Side-chain substitutions in a minibinder against a bacterial nuclear transport factor 2 family protein

The site on this bacterial nuclear transport factor 2 family protein posed a mixed chemical problem. Its largely helical surface combined nonpolar side chains with charged and amide groups, which are costly to strip of water unless a binder supplies polar partners.

Target sequence: MAESNVARVRSMYDAFARGDVASVLESLDPQIEWLEAENFIYAGGNPYIGRQAVLNGIFMRIGTEWDKFSATPEEIVDGGDTVIALGRYRGTYKATGARVDASFVHVMKFKDGKIARFEQHTDTAQFRDAIRSAAAPATAN

Starting 66-residue minibinder: QLFSFGFNPAILTALSKLLSELEKRGDDDSFSEYFSEFSEQVKEGADSPEEVEEILEELIEELESQ

A model of the two together, with the target as the first chain:
């Protein structure tokens, strides 16, 4: 039986939550186009093309720059070959101690059971503030 | 959970090397095979980041020997 794209997306987020980056990479098309939100802290490398670019440009930065970083889906919208997930990023930026708690939207376009295009949208101001903040925790409002 | 080691930079660096070797072969089936092997070995026997790195290094050596 073919797995649905929603099920593939749930599996991908489960792998991310347990830190299983190999499984996350396997869910991506080898030639994936990965786009960070405009003005996001990692947008300078857009577009990230291929698994290596995503690993080195995104996942490596998450691992080195953030404590307890998470991307937790709260709603997944089934658009067939386009799956949209709404959820929350949480984490602490190591260099400043600033915390983030920001909504995200991920748009994932599938080809042959793999994510061929990924784009994320979020509160980019919160992330940019986090990398500039003093060690005190960020507070909402 | 044991797999929370996955965002460890040393493990990610080793994973990047494995991925580079697999991409030289240009074969997604090989990626799936080595990914499955890696996941099984970690699940069955890795208790530390060093053991995860050793598993990755062994897989890389296997690829390089071909």
């Amino acid at each position: 039986m073919a797995e649905s794209n929603v099920a593939r997306v749930r599996s991908m987020y489960d792998a991310f939550a347990r830190g299983d980056v190999a499984s996350v990479l396997e869910s991506l098309d080898p030639q994936i186009e990965w786009l960070e939100a405009e003005n996001f802290i990692y947008a300078g490398g857009n577009p990230y093309i291929g698994r290596q670019a995503v690993l080195n440009g995104i996942f490596m930065r998450i691992g080195t720059e953030w404590d307890k970083f998470s991307a937790t889906p709260e709603e997944i919208v089934d658009g067939g070959d386009t799956v949209i997930a709404l959820g929350r990023y949480r984490g602490t930026y190591k260099a400043t101690g600033a915390r983030v708690d920001a909504s995200f939207v991920h748009v994932m376009k599938f080809k042959d059971g793999k994510i061929a295009r990924f784009e994320q949208h979020t509160d980019t101001a919160q992330f940019r503030d986090a990398i500039r903040s003093a060690a005190a925790p960020a507070t909402a409002n | 959970q044991l797999f929370s080691f996955g965002f460890n930079p040393a493990i990610l660096t080793a994973l990047s090397k494995l991925l580079s070797e697999l991409e030289k072969r240009g074969d997604d089936d090989s990626f799936s095979e080595y990914f499955s092997e890696f996941s099984e070995q970690v699940k069955e026997g890795a208790d530390s980041p060093e053991e995860v790195e050793e598993i990755l290094e062994e897989l890389i050596e296997e690829l390089e020997s071909q």

All structures and outcomes here were computed predictions, and binding was never measured.

Initially, the binder's N-terminal loop lay near target F16 and G19, helix 1 crossed target V21, L55 and Q52, and helix 2 met target A22, E26 and R51. Each round modified the best design so far, called the reference, and substitutions were kept only if the variant scored above it.

Round 1 made F3→H + G6→A in the loop, where F3 rested on target R18 and G6 grazed target G19 and V21. The variant scored about level with the reference. Both new residues made only marginal contact, apparently changing little that mattered.

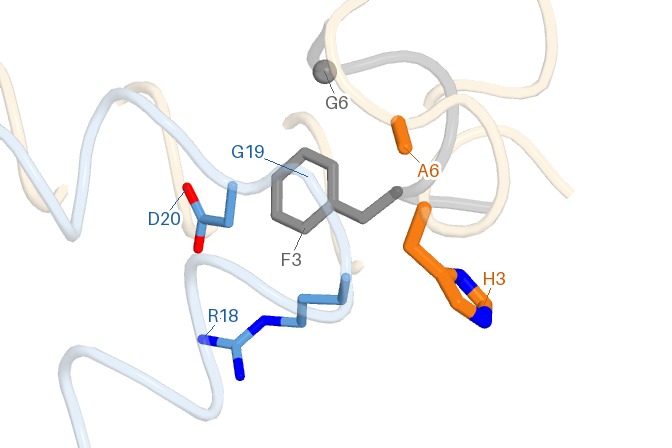
F3→H + G6→A by target R18, G19 and D20, with old side chains gray, new ones orange and target residues blue. In every panel, a dashed line is a polar contact in that particular model; the text counts only contacts that most of the models share.

Round 2 brought P9→Q + L12→W to helix 1, where proline met target T64 and leucine met target V21, L55 and M60. The score was essentially unchanged. Tryptophan also reached target F59 and G63, but the pose shifted and binder F7 left target F16 and G19, so gains and losses may have cancelled.

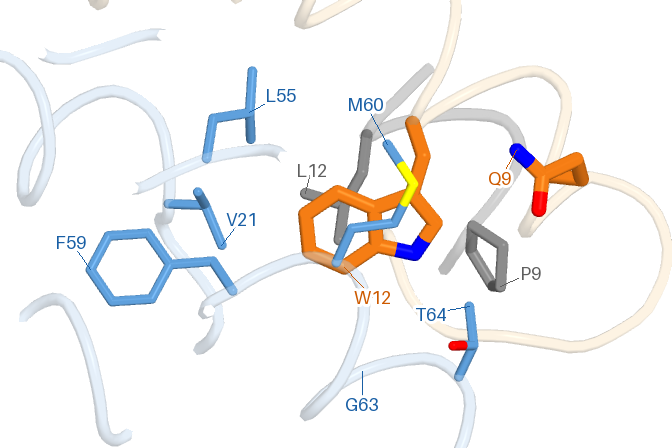
P9→Q + L12→W with target V21, L55, F59, M60, G63 and T64.

In round 3, F3→N + S16→T replaced the ring on target R18 and a helix 1 serine hydrogen-bonded to target Q52. This pair scored below the reference. Threonine kept the backbone hydrogen bond with Q52 and added one to target N56, while asparagine made only glancing contact. Loss of the salt bridge from binder D28 to target R51 may have contributed.

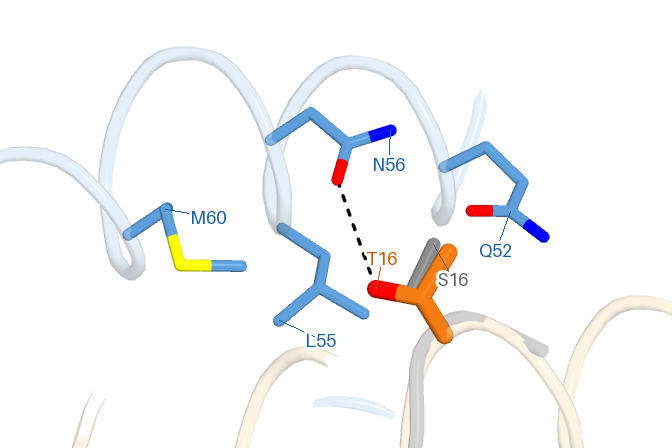
S16→T with target Q52, L55, N56 and M60.

Round 4 introduced E23→W + F31→W. Binder E23 had skimmed target R51 and Q52, while F31 in helix 2 lay against target L25, E26 and R51. The result fell far below the reference. No reliable pose emerged; the two indoles may have been too bulky, but neither could be singled out.

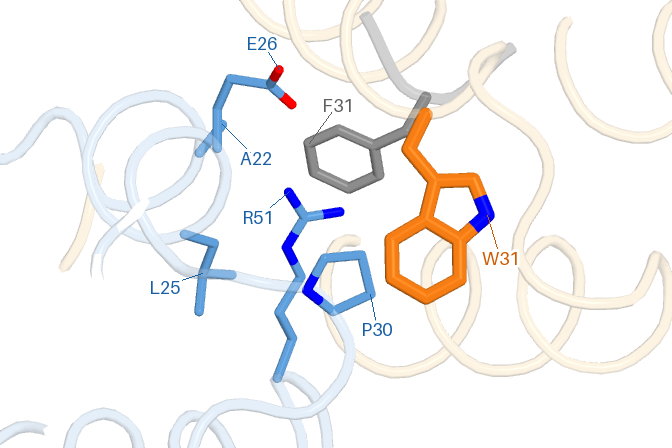
F31→W with target A22, L25, E26, P30 and R51.

Round 5 applied L15→V + S16→D to the helix 1 leucine covering target V21, A22 and L25 and the serine bonded to target Q52. It scored below the reference. Aspartate bonded to target Q52 and N56, but valine packed only against target L55, and the bridge to target R51 disappeared. Valine was probably too short to span leucine's patch.

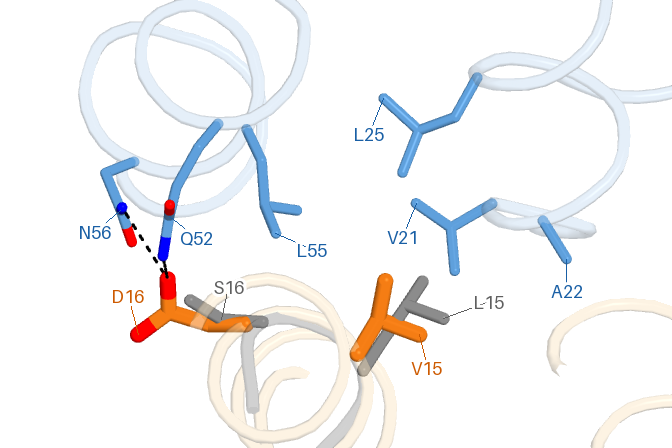
L15→V + S16→D with target V21, A22, L25, Q52, L55 and N56.

Round 6 combined F7→W + D28→E. The loop phenylalanine had sat among target F16, G19, V21 and G63, and the helix 2 aspartate had paired with target R51. The variant scored above the reference and replaced it. Tryptophan retained the ring's contacts, added target F59 and I62, and hydrogen-bonded to the target F16 backbone, whereas E28 merely brushed target P30. The indole's larger surface and NH donor were the likelier source of the gain, though not tested alone.

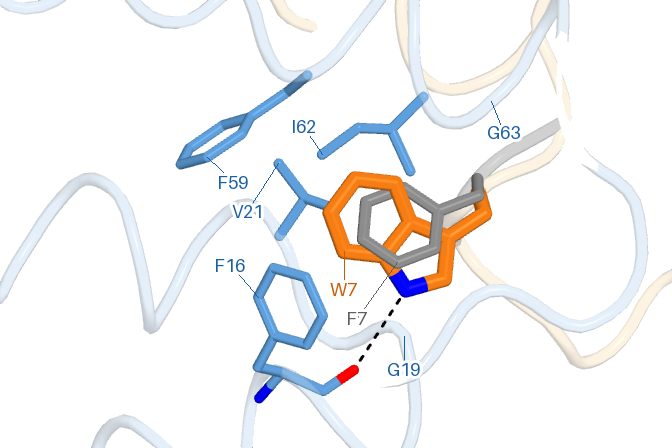
F7→W with target F16, G19, V21, F59, I62 and G63.

In round 7, S32→K + S39→R changed two helix 2 serines, the first hydrogen-bonded to target E26 and the second grazing target D20, A22 and S23. Scoring far above the reference, this design was carried forward. Arginine formed a salt bridge with target E26, which lysine hardly touched. A long cationic side chain plausibly suited this acidic edge, although both added charges could have helped.

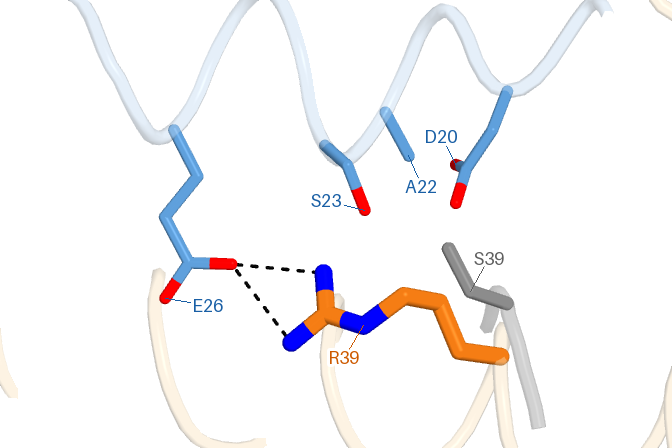
S39→R with target D20, A22, S23 and E26.

Round 8 made F3→N + R39→K, replacing the ring now against target R18, G19 and D20 and the arginine paired with target E26. The design scored on a par with the reference. Asparagine still met target R18, and lysine preserved the salt bridge while bonding to target S23, suggesting that either cation could serve.

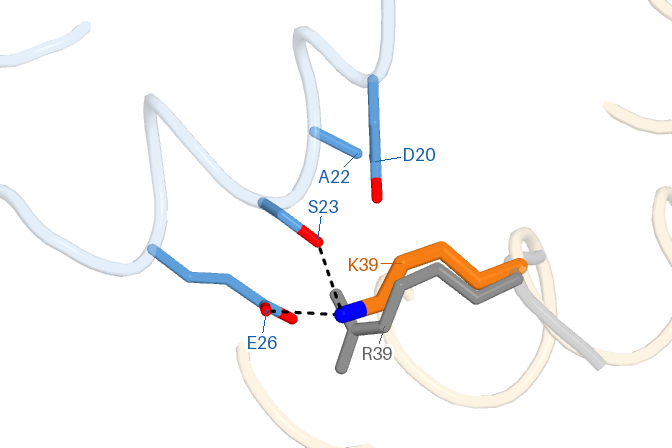
R39→K with target D20, A22, S23 and E26.

Round 9 tested L12→M + E28→D. In the current reference, L12 contacted target V21 and M60, and E28 had come to bridge to target R51. The variant scored far below it. Methionine exchanged target V21 for L55 and F59, and aspartate lost the bridge. Aspartate had reached R51 in the starting design, so its shorter length may have mattered only in this later arrangement.

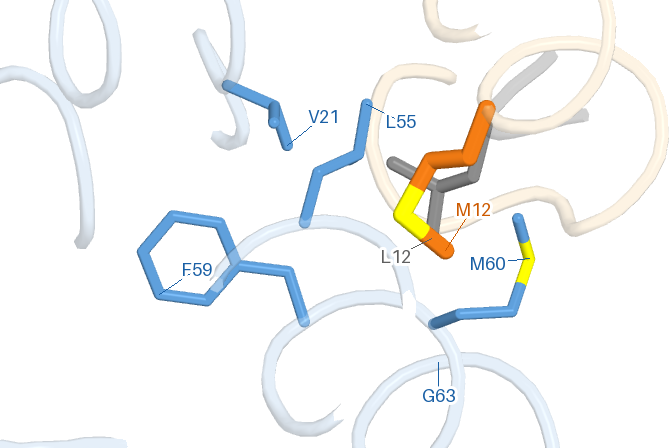
L12→M with target V21, L55, F59, M60 and G63.

In round 10, L19→Y + R39→I altered the helix 1 leucine against target R51, Q52 and L55 and the partner of target E26. The score dropped below the reference. Tyrosine gained a hydrogen bond to target R51 but left L55, and isoleucine found no stable contact. The missing salt bridge probably outweighed the new bond.

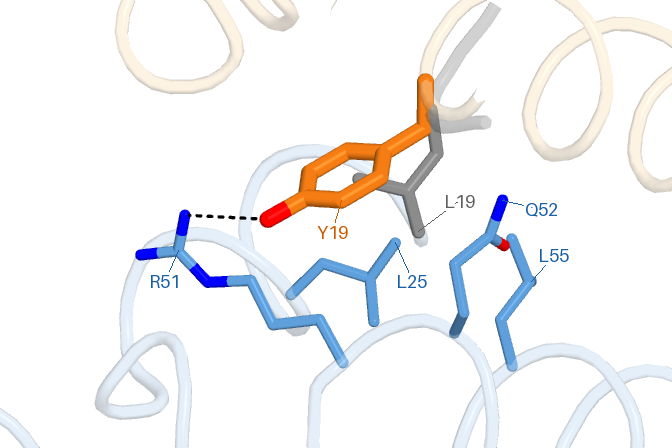
L19→Y with target L25, R51, Q52 and L55.

Round 11 paired P9→N + L19→W, exchanging the proline on target T64 and the leucine on target R51, Q52 and L55. This design scored far below the reference. It could not be placed with confidence, leaving no contacts to explain the result.

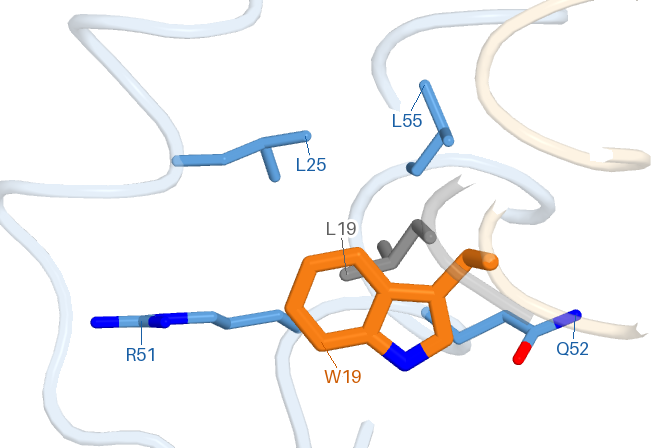
L19→W with target L25, R51, Q52 and L55.

Round 12 introduced E28→V + F31→D, where glutamate had bridged to target R51 and phenylalanine had leaned on target E26 and R51. It came out far below the reference. Valine touched target P30 and aspartate took over the bridge, while binder W7 lost its hydrogen bond. Placing a carboxylate instead of a nonpolar group near target E26 may have been costly.

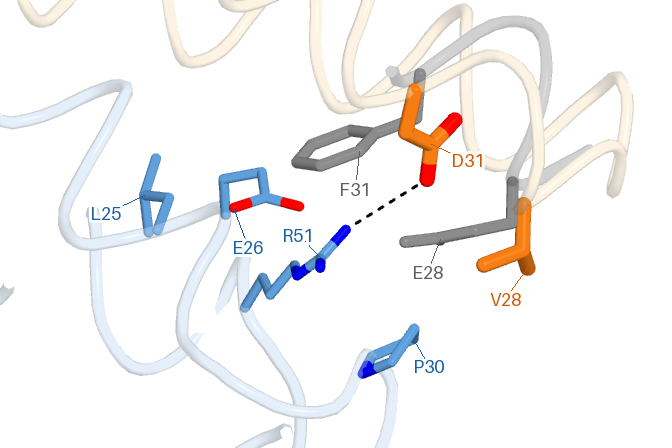
E28→V + F31→D with target L25, E26, P30 and R51.

In round 13, T13→L + R39→Y replaced a helix 1 threonine skimming target M60 and the arginine bridging to target E26. The pair scored far below the reference. Leucine remained peripheral and tyrosine held no lasting contact, which pointed to the lost charge pair.

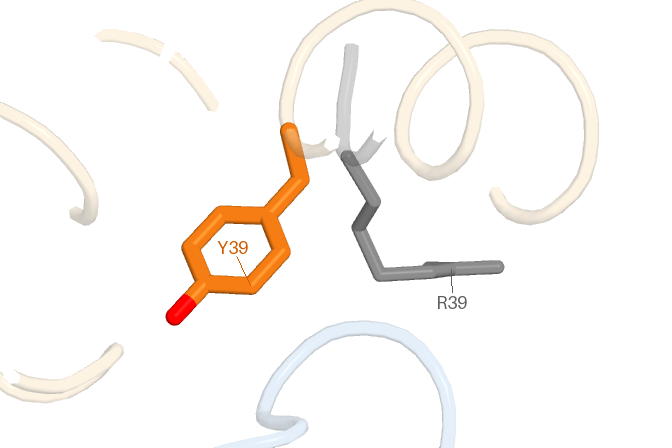
R39→Y, with the old binder superimposed on the new pose.

Round 14 made L19→G + R39→Y at the leucine against target R51, Q52 and L55 and the arginine paired with target E26. The score again lay far below the reference. Tyrosine now touched target D20 and A22 and bonded to the target V21 backbone, while glycine scarcely reached target Q52. These contacts apparently could not replace the salt bridge and leucine packing, and glycine may also have loosened the helix.

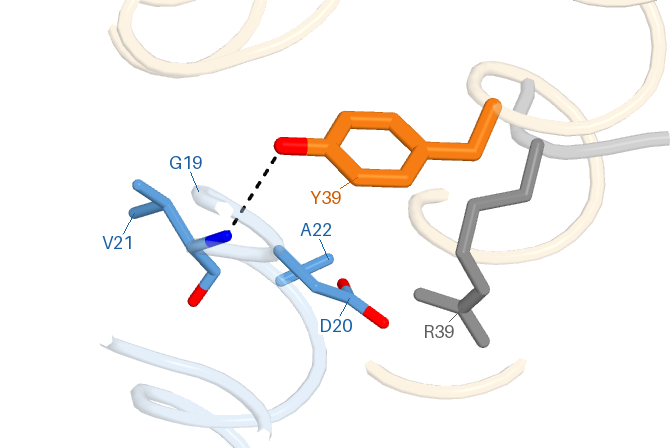
R39→Y with target G19, D20, V21 and A22, the old binder superimposed on the new pose.

Round 15 tested L2→F + F31→L. Binder L2 in the loop had no persistent contact, and F31 lay on target E26 and R51. The variant scored above the reference and succeeded it. F2 stayed uninvolved, L31 packed against target R51, and binder E23 gained a salt bridge to that arginine. The smaller leucine may have made room for this pairing, although its effect was not isolated.

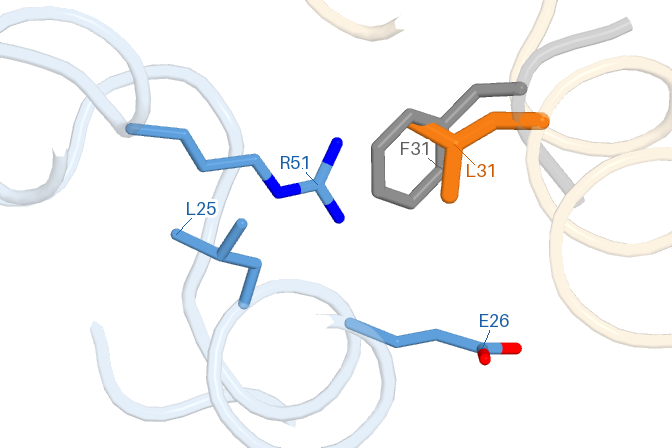
F31→L with target L25, E26 and R51.

Round 16 applied L15→V + R39→Q. Leucine had covered target V21, A22 and L25, while arginine now engaged target D20, S23 and E26. The design scored far below the reference. Valine only grazed the surface, and glutamine kept the contact with target D20 but neither polar interaction. Both losses probably contributed.

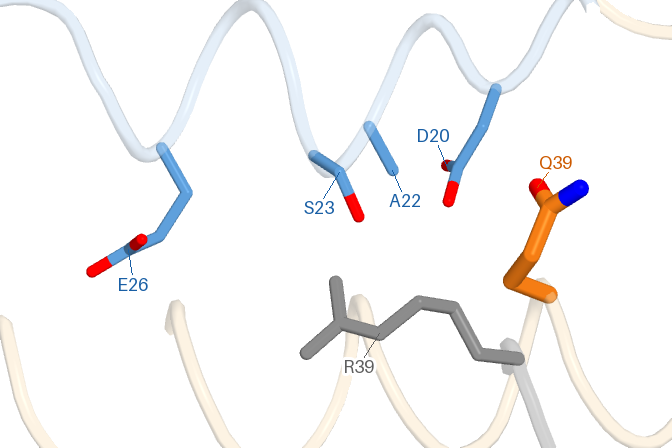
R39→Q with target D20, A22, S23 and E26.

The best design came from round 15 and carried L2→F + F7→W + D28→E + F31→L + S32→K + S39→R. It scored far above the start, with a confidently predicted interface.

Final sequence: QFFSFGWNPAILTALSKLLSELEKRGDEDSLKEYFSEFREQVKEGADSPEEVEEILEELIEELESQ

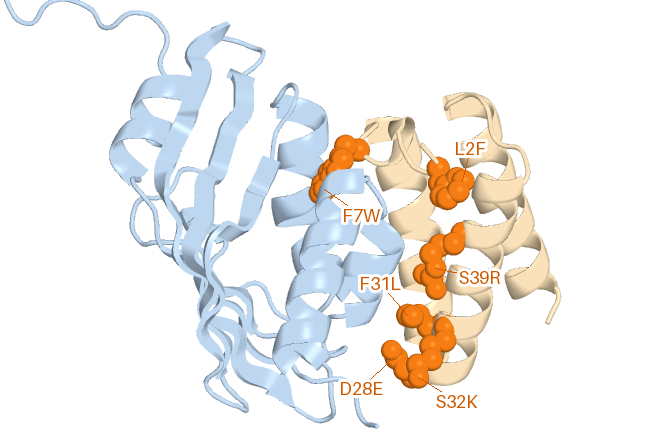
The final complex, with the target pale blue, the binder pale orange and side chains that differ from the start as orange spheres.

For this target, the predictions favored a nonpolar center flanked by complementary charges. Binder W7 covered the patch around target F16, V21, F59 and I62 and donated a hydrogen bond to the backbone. Binder P9, L12 and L15 extended this packing, and F35 and F38 covered target A22. Binder S16 and S20 hydrogen-bonded with target Q52. Target R51 was best served by leucines at binder positions 19 and 31 and glutamates at 23 and 28, and target E26 by arginine or lysine at binder position 39.

The predictions disfavored removing that positive charge, shortening binder L15 to valine, placing glycine or large aromatics at position 19, and putting tryptophan or aspartate at 31, whereas position 3 appeared more tolerant. Because substitutions always came in pairs, these single-position preferences remained inferences.